Q: The target is a RidA family protein from Chlorobiaceae: MSKKFDVKEQARDILEENLDMEAVIYLGRISEEMEQIFISNPDPSFADVQRIVNEYFTTDGRPAAFIEDWLRTADEHTRSRGLDETERPRAILSDLGVFRFMWFLKERGLTEEQINIVLTGAVQQATGQQGE

The starting design is an antibody Fv: VH: EVQLQESGPSLVKPSQTLSLTCSVTGDYLLMFAWSWIRKFPGNKLEYMGYIYMLDITYYHPSLKSRISITRDTSKNQYYLQLNSVTTEDTATYYCARSSLDYWGQGTSVTVSS VL: DIVLTQSPATLSVTPGDSVSLSCRASQSVDNELHWYQQKSHESPRLLIKYATTLASGIPSRFSGSGSGTDFTLSINSVETEDFGMYFCQQDGKGPITFGGGTKLEIK

Folding the sequences together gives this model.
Amino acid sequence: MSKKFDVKEQARDILEENLDMEAVIYLGRISEEMEQIFISNPDPSFADVQRIVNEYFTTDGRPAAFIEDWLRTADEHTRSRGLDETERPRAILSDLGVFRFMWFLKERGLTEEQINIVLTGAVQQATGQQGE
Amino acid sequence: EVQLQESGPSLVKPSQTLSLTCSVTGDYLLMFAWSWIRKFPGNKLEYMGYIYMLDITYYHPSLKSRISITRDTSKNQYYLQLNSVTTEDTATYYCARSSLDYWGQGTSVTVSS
Amino acid sequence: DIVLTQSPATLSVTPGDSVSLSCRASQSVDNELHWYQQKSHESPRLLIKYATTLASGIPSRFSGSGSGTDFTLSINSVETEDFGMYFCQQDGKGPITFGGGTKLEIK
């Protein structure tokens, strides 16, 4: 079990088996858009976060109540991590990025388990470490 | 419509592990955080913790040494484990969505020899 | 941890009365204070979010006010279905905490 449990390899296999080239390109666009958001908002305010999150979810057809609940959940998570007021807005935008990847994969038919493996592998790869 | 239902034993002996299951139906299971809350005799509510995206967890500091929240996405369920229980853990246990807008009906747990 | 102190502990009223329930926080929680109703043998139900915003499906006879440390839940013309426990909850600072509750009962 332990020596066969390599999240990065599992994530790659899931993506290769389930996504065509168009889907891979679209994941790249999500990444690029999130990078531009961070470049354009290097020290975001809560107002910046609310604007960006509202724009995304409104375009996705989500009601205002959903958006409020989503923001509350993400912000509560920043408090649980002990982030200060200067760190919290950027952390919420990072969670929006994770959500965008997760939702796209869900719409492509991946199961919640596969999505968790894929996103966990991406975090490990982004932090540069050890496929074990 | 999101619905939550707790299940598990109603009686647990001191020093044992309390294990509860929350079965969830509806949309948004993966999108939000999923919580456990308990109500003691005398109507005191305590927020215990949650599980979030990527199986990231938060636990109330007073419980951190003995609580575990996990999930099984293939069964659409998440779980509470509370180790080394005492009679002070006697309570009604609720599962709830993170915004505390949807709650299960609660399950009564008594810790007694 | 933020302590939420609710008063009174019990409030006995006749249907038709208007009432106010108090919740006081040990430190400012800004507007991050929410109100719940719990009837016998039921789970809690969200009434008011962010101190003043009525939750979906909640009758307009319920209202919330306050900010910082002092918060009030008001019920204009109590109805028979309103009897039960009322809790405040904060998520503005530190771990999430609940008040000790106010029991609203028929006189």

How does it sit?

A: It lies across a mostly helical surface. Heavy L30, M31, F32 and M53 cover a hydrophobic patch around target F66, W70, F99 and M102, while heavy Y50 and Y52 reach target H77, S80 and D95. Heavy CDR3 and the light chain face a charged stretch from target E68 to R79. Numbering is sequential along each chain. All structures and outcomes here come from computation, not experiment.

Q: What does I to M at light position 96 do?

A: Light I96 rests against target E76. With methionine, predicted affinity is higher, and this variant becomes the baseline. M96 makes no consistent target contact here, so the contacts leave the gain unexplained.

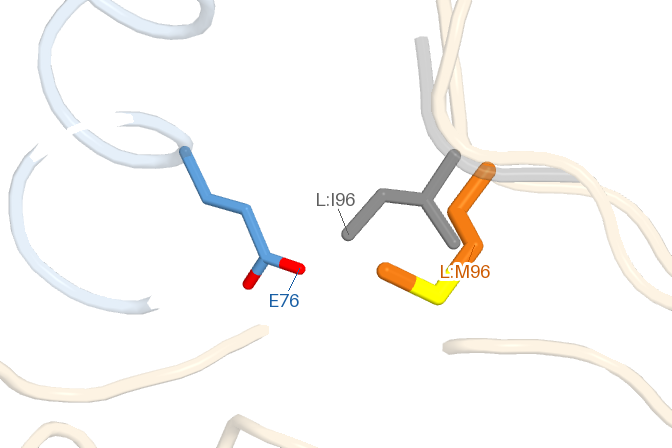
Light I96M beside target E76, with the old side chain gray, the new one orange and target residues blue. These views use one predicted model apiece and draw its polar contacts as dashes; only those that persist from model to model count as bonds in the text.

Q: And E to Y at light position 32?

A: Light E32 forms a salt bridge with target R79 but sits near the like-charged D75. Computed binding is about level, so the baseline stays. Tyrosine lies against R79 and hydrogen-bonds to target R88, and heavy contacts around target R72 rearrange. The new contacts and reduced repulsion may offset the lost bridge.

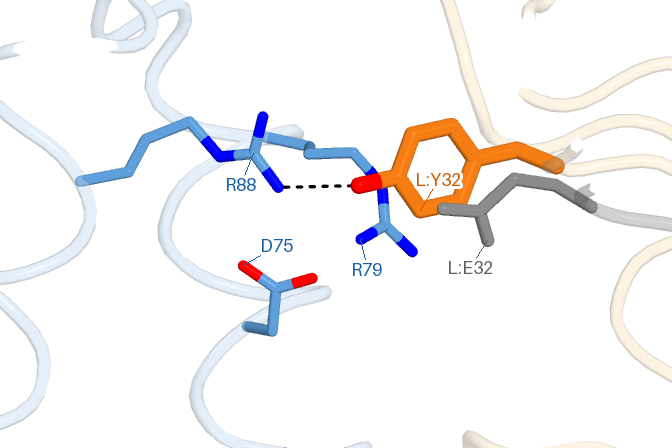
Light E32Y with target D75, R79 and R88.

Q: What about D to W at heavy position 55?

A: Heavy D55 hydrogen-bonds to target N116, close to the acidic E112. The variant is expected to be a much weaker binder and is dropped. Tryptophan touches both residues and hydrogen-bonds to E112, but the bond to N116 is gone. Its bulk may suit this polar spot poorly.

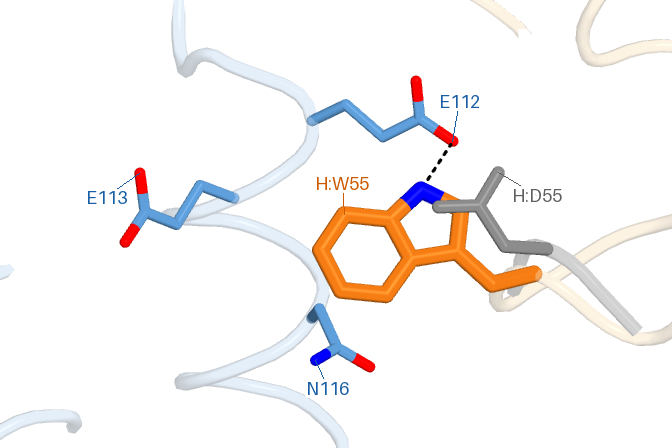
Heavy D55W with target E112, E113 and N116.

Q: How does F to Y at heavy position 32 fare?

A: Heavy F32 nestles against target F66, D69 and W70. Computed binding goes down, and phenylalanine stays. Tyrosine loses W70, while heavy M31 loses target F99 and heavy R71 loses target E112. The added hydroxyl probably fits badly in this largely nonpolar site.

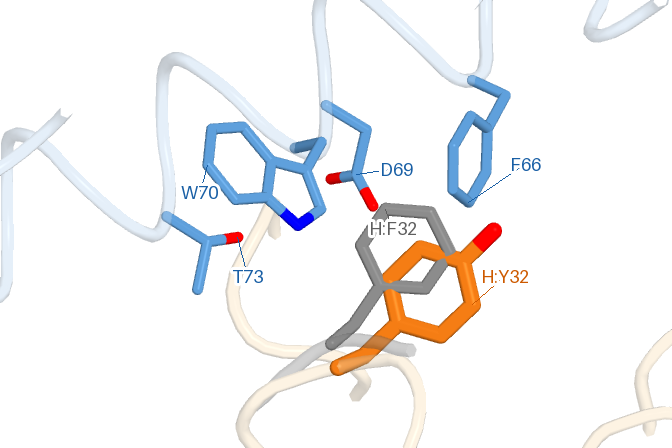
Heavy F32Y with target F66, D69, W70 and T73.

Q: What happens with S to K at heavy position 99?

A: Heavy S99 sits against target R72 and makes a backbone hydrogen bond to it. Lysine is computed to be strongly unfavorable and is not kept. It touches R72 and E76, but the hydrogen bond disappears, as does light H34's packing against R72. A long, positive side chain likely crowds and repels that arginine.

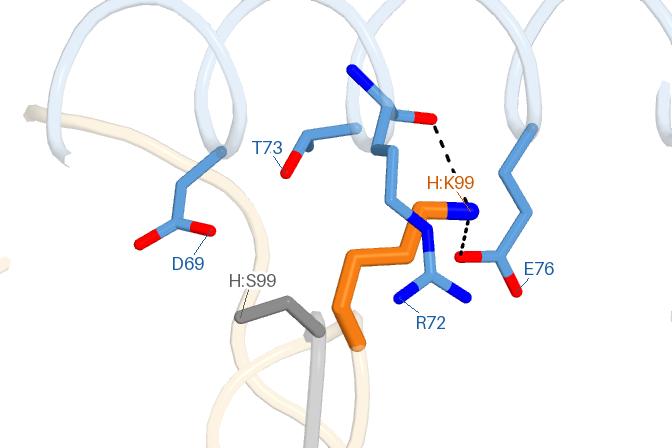
Heavy S99K with target D69, R72, T73 and E76.

Q: And Y to R at heavy position 50?

A: Heavy Y50 hydrogen-bonds to target H77 and S80. The variant is predicted to bind far worse, so tyrosine remains. The complex can no longer be modelled reliably, leaving no new contacts to read. Presumably a flexible, charged arginine cannot replace a rigid ring that positions a hydroxyl.

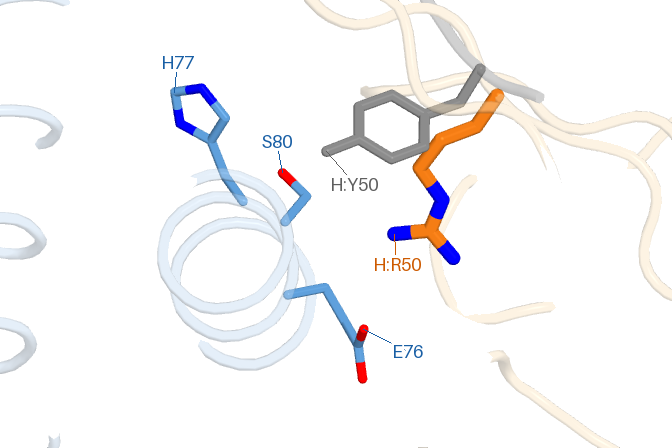
Heavy Y50R with target E76, H77 and S80.

Q: What does H to Q at light position 34 do?

A: Light H34 touches and hydrogen-bonds to target R72. Predicted affinity hardly moves, and the baseline holds. Glutamine has no lasting contact with the target, which suggests that the histidine's bond contributes little.

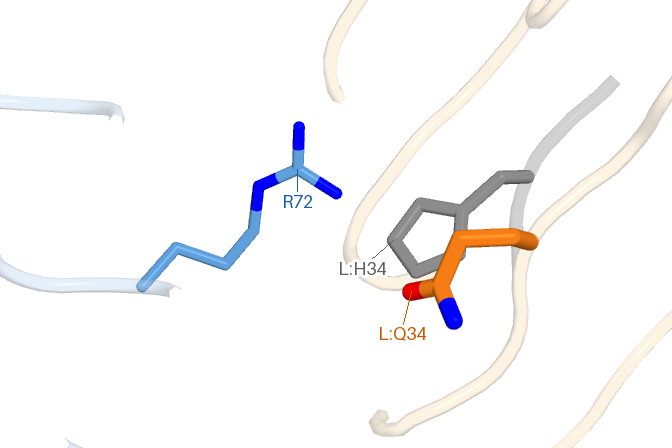
Light H34Q with target R72.

Q: What about D to R at heavy position 101?

A: Heavy D101 lies close to target D69, acid facing acid. With arginine, computed binding goes up, and it joins light M96 in the baseline. R101 forms salt bridges with target E68 and D69. Heavy S99 also gains a hydrogen bond to D69, and heavy S98 and L30 add packing. Turning repulsion into attraction is the likely reason.

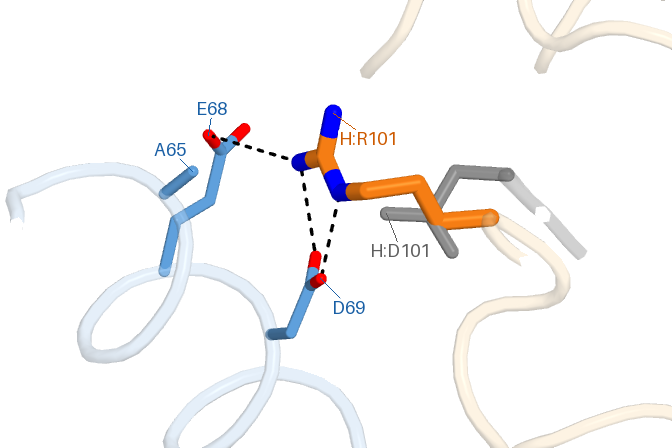
Heavy D101R with target A65, E68 and D69.

Q: How does F to W at heavy position 32 fare?

A: Heavy F32 still contacts target F66, D69 and W70. The mutation is computed to be neutral and is not adopted. Tryptophan keeps the same partners, although heavy S99 loses its bond to D69. Since a larger ring fits, tyrosine's problem was probably its hydroxyl rather than its size.

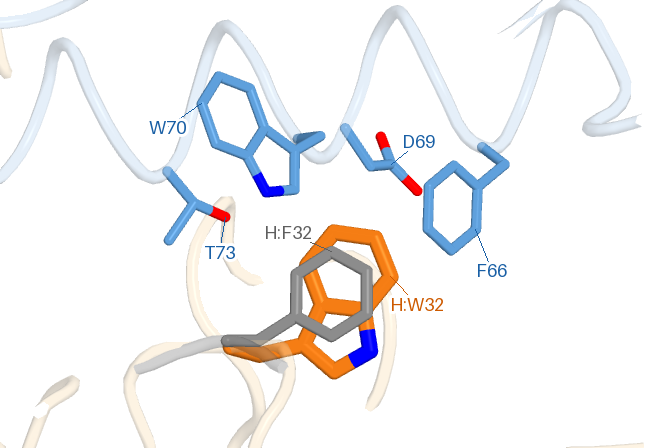
Heavy F32W with target F66, D69, W70 and T73.

Q: And A to Y at heavy position 33?

A: Heavy A33 only grazes target T73. Predicted affinity is about the same, so alanine stays. However, the antibody takes a different pose, with Y33 against target V24, I25 and G28. The ring may not fit the original interface, and the level result does not show that it is tolerated there.

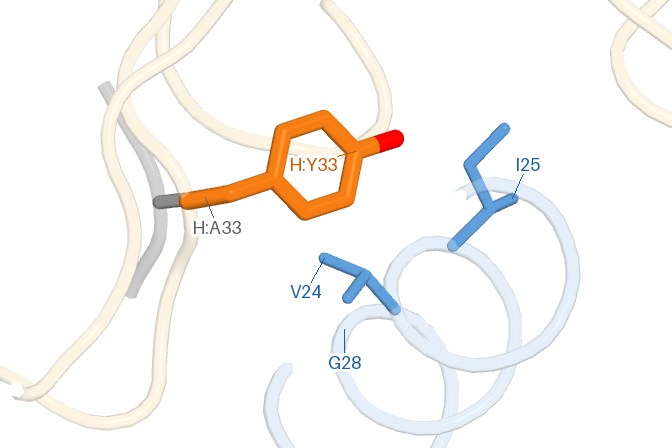
Heavy A33Y with target V24, I25 and G28, the old binder laid onto the new pose.

Q: What does E to Y at light position 32 do on the present baseline?

A: Light E32 now forms salt bridges with target R79 and R88, still near D75. Computed binding is essentially unchanged, and glutamate remains. Tyrosine again lies against R79 and hydrogen-bonds to R88, while heavy S99 loses target D69 and heavy L30 loses target E112. Gains and losses seem to cancel.

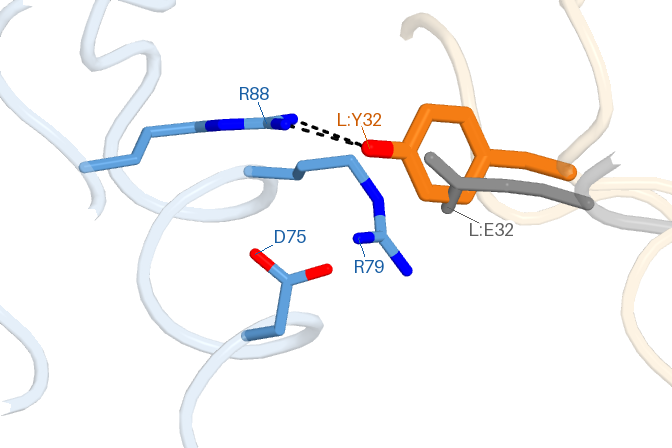
Light E32Y with target D75, R79 and R88.

Q: And E to F at light position 32?

A: This replaces the same glutamate, bridged to target R79 and R88. The variant is predicted to bind about as well and is set aside. Phenylalanine rests against R79 with no bond to R88. Apparently ring packing, with or without a hydroxyl, is worth roughly as much as the charge here.

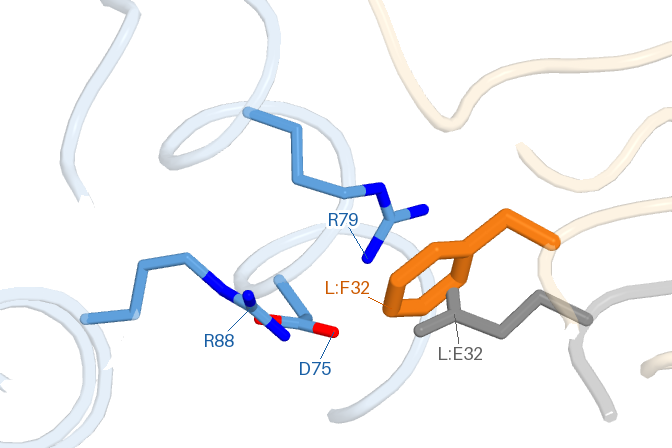
Light E32F with target D75, R79 and R88.

Q: What happens with D to S at light position 91?

A: Light D91 holds target R79 through a salt bridge and a backbone hydrogen bond. The variant is expected to be a stronger binder and becomes the baseline. Serine gives up those links and sits against target E76. Light E32 gains packing on R79, while heavy S99 loses target D69. D91 was near E76 in the starting design, so removing its charge may relieve a repulsion that outweighed the bridge.

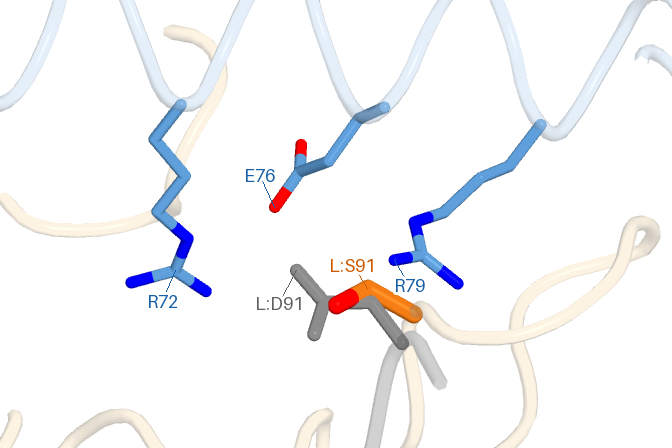
Light D91S with target R72, E76 and R79.

Q: What about S to Y at heavy position 98?

A: Heavy S98 touches and hydrogen-bonds to target T73. Computed binding goes down sharply, so serine stays. Tyrosine presses against T73 and E76 without that bond. Heavy S99 loses its packing on target R72, and E76 gains a bond to light S91 but comes near the like-charged light E32. The ring is probably too large for this spot.

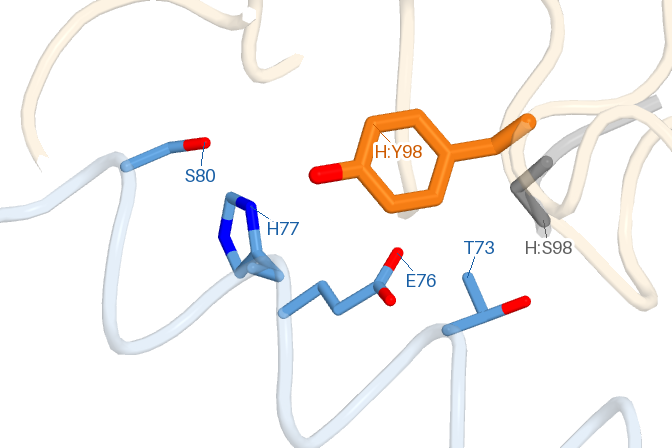
Heavy S98Y with target T73, E76, H77 and S80.

Q: How does Y to M at heavy position 52 fare?

A: Heavy Y52 lies against target T73, H77 and D95, hydrogen-bonding to D95. Predicted affinity is far lower, and the mutation is discarded. No dependable pose emerges. Methionine offers neither the flat ring nor the hydroxyl, and either loss could be responsible.

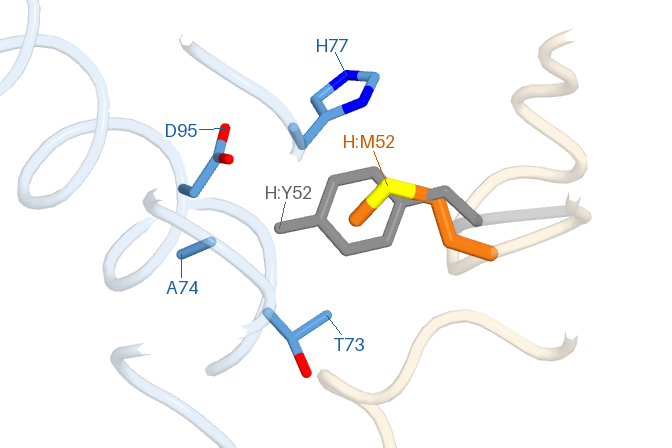
Heavy Y52M with target T73, A74, H77 and D95, the variant laid onto the earlier design's pose.

Q: And L to P at heavy position 30?

A: Heavy L30 touches target M102 and K106. Computed binding shows no real change, and leucine is retained. Proline keeps only M102, suggesting that the K106 contact matters little.

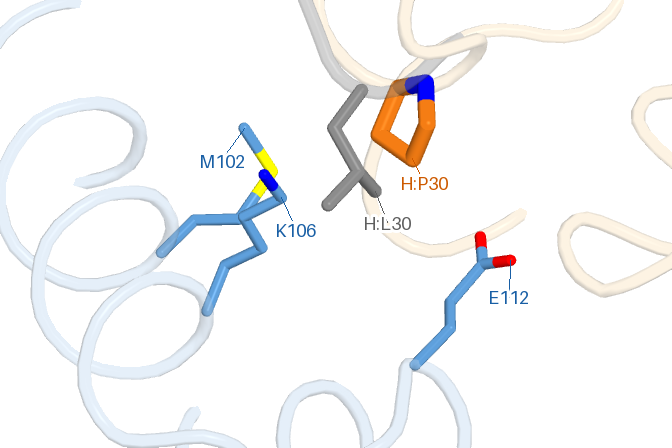
Heavy L30P with target M102, K106 and E112.

Q: Which design is best overall?

A: The one carrying I to M at light position 96, D to R at heavy position 101 and D to S at light position 91. It is predicted to bind far better than the start, with a confidently modelled interface in which light M96 does touch target E76.

Its sequence is: VH: EVQLQESGPSLVKPSQTLSLTCSVTGDYLLMFAWSWIRKFPGNKLEYMGYIYMLDITYYHPSLKSRISITRDTSKNQYYLQLNSVTTEDTATYYCARSSLRYWGQGTSVTVSS VL: DIVLTQSPATLSVTPGDSVSLSCRASQSVDNELHWYQQKSHESPRLLIKYATTLASGIPSRFSGSGSGTDFTLSINSVETEDFGMYFCQQSGKGPMTFGGGTKLEIK

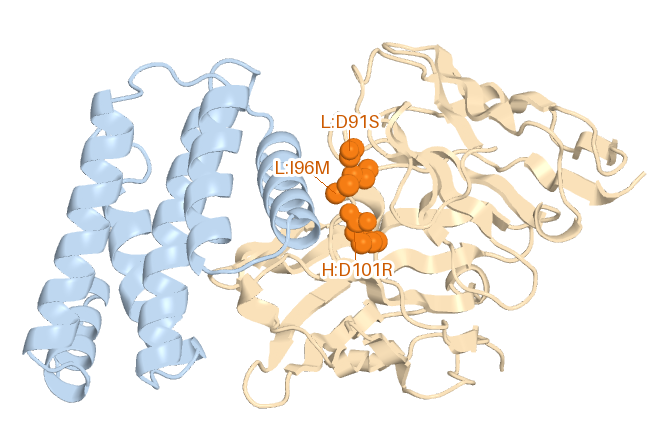
The final complex, with the target pale blue, the binder pale orange and side chains that differ from the start as orange spheres.

Q: What does this target want from a binder?

A: The predictions favor tyrosines at heavy 50 and 52, bonding to target H77, S80 and D95. They favor phenylalanine or tryptophan at heavy 32 against target F66 and W70, with heavy M31 and M53 covering the neighboring hydrophobic surface. Heavy 98 and 99 do best as small serines beside target T73 and R72, and aspartate suits heavy 55 near target N116.

Around the target's acids, the predictions favor arginine at heavy 101 facing E68 and D69, and neutral serine at light 91 and methionine at light 96 near E76. Light 32, light 34 and heavy 30 tolerate the replacements tried. What to avoid is an acid at heavy 101 or light 91, tyrosine at heavy 32, bulk at heavy 55, 98 or 99, and loss of the tyrosines at heavy 50 and 52. A large ring at heavy 33 risks changing the pose altogether.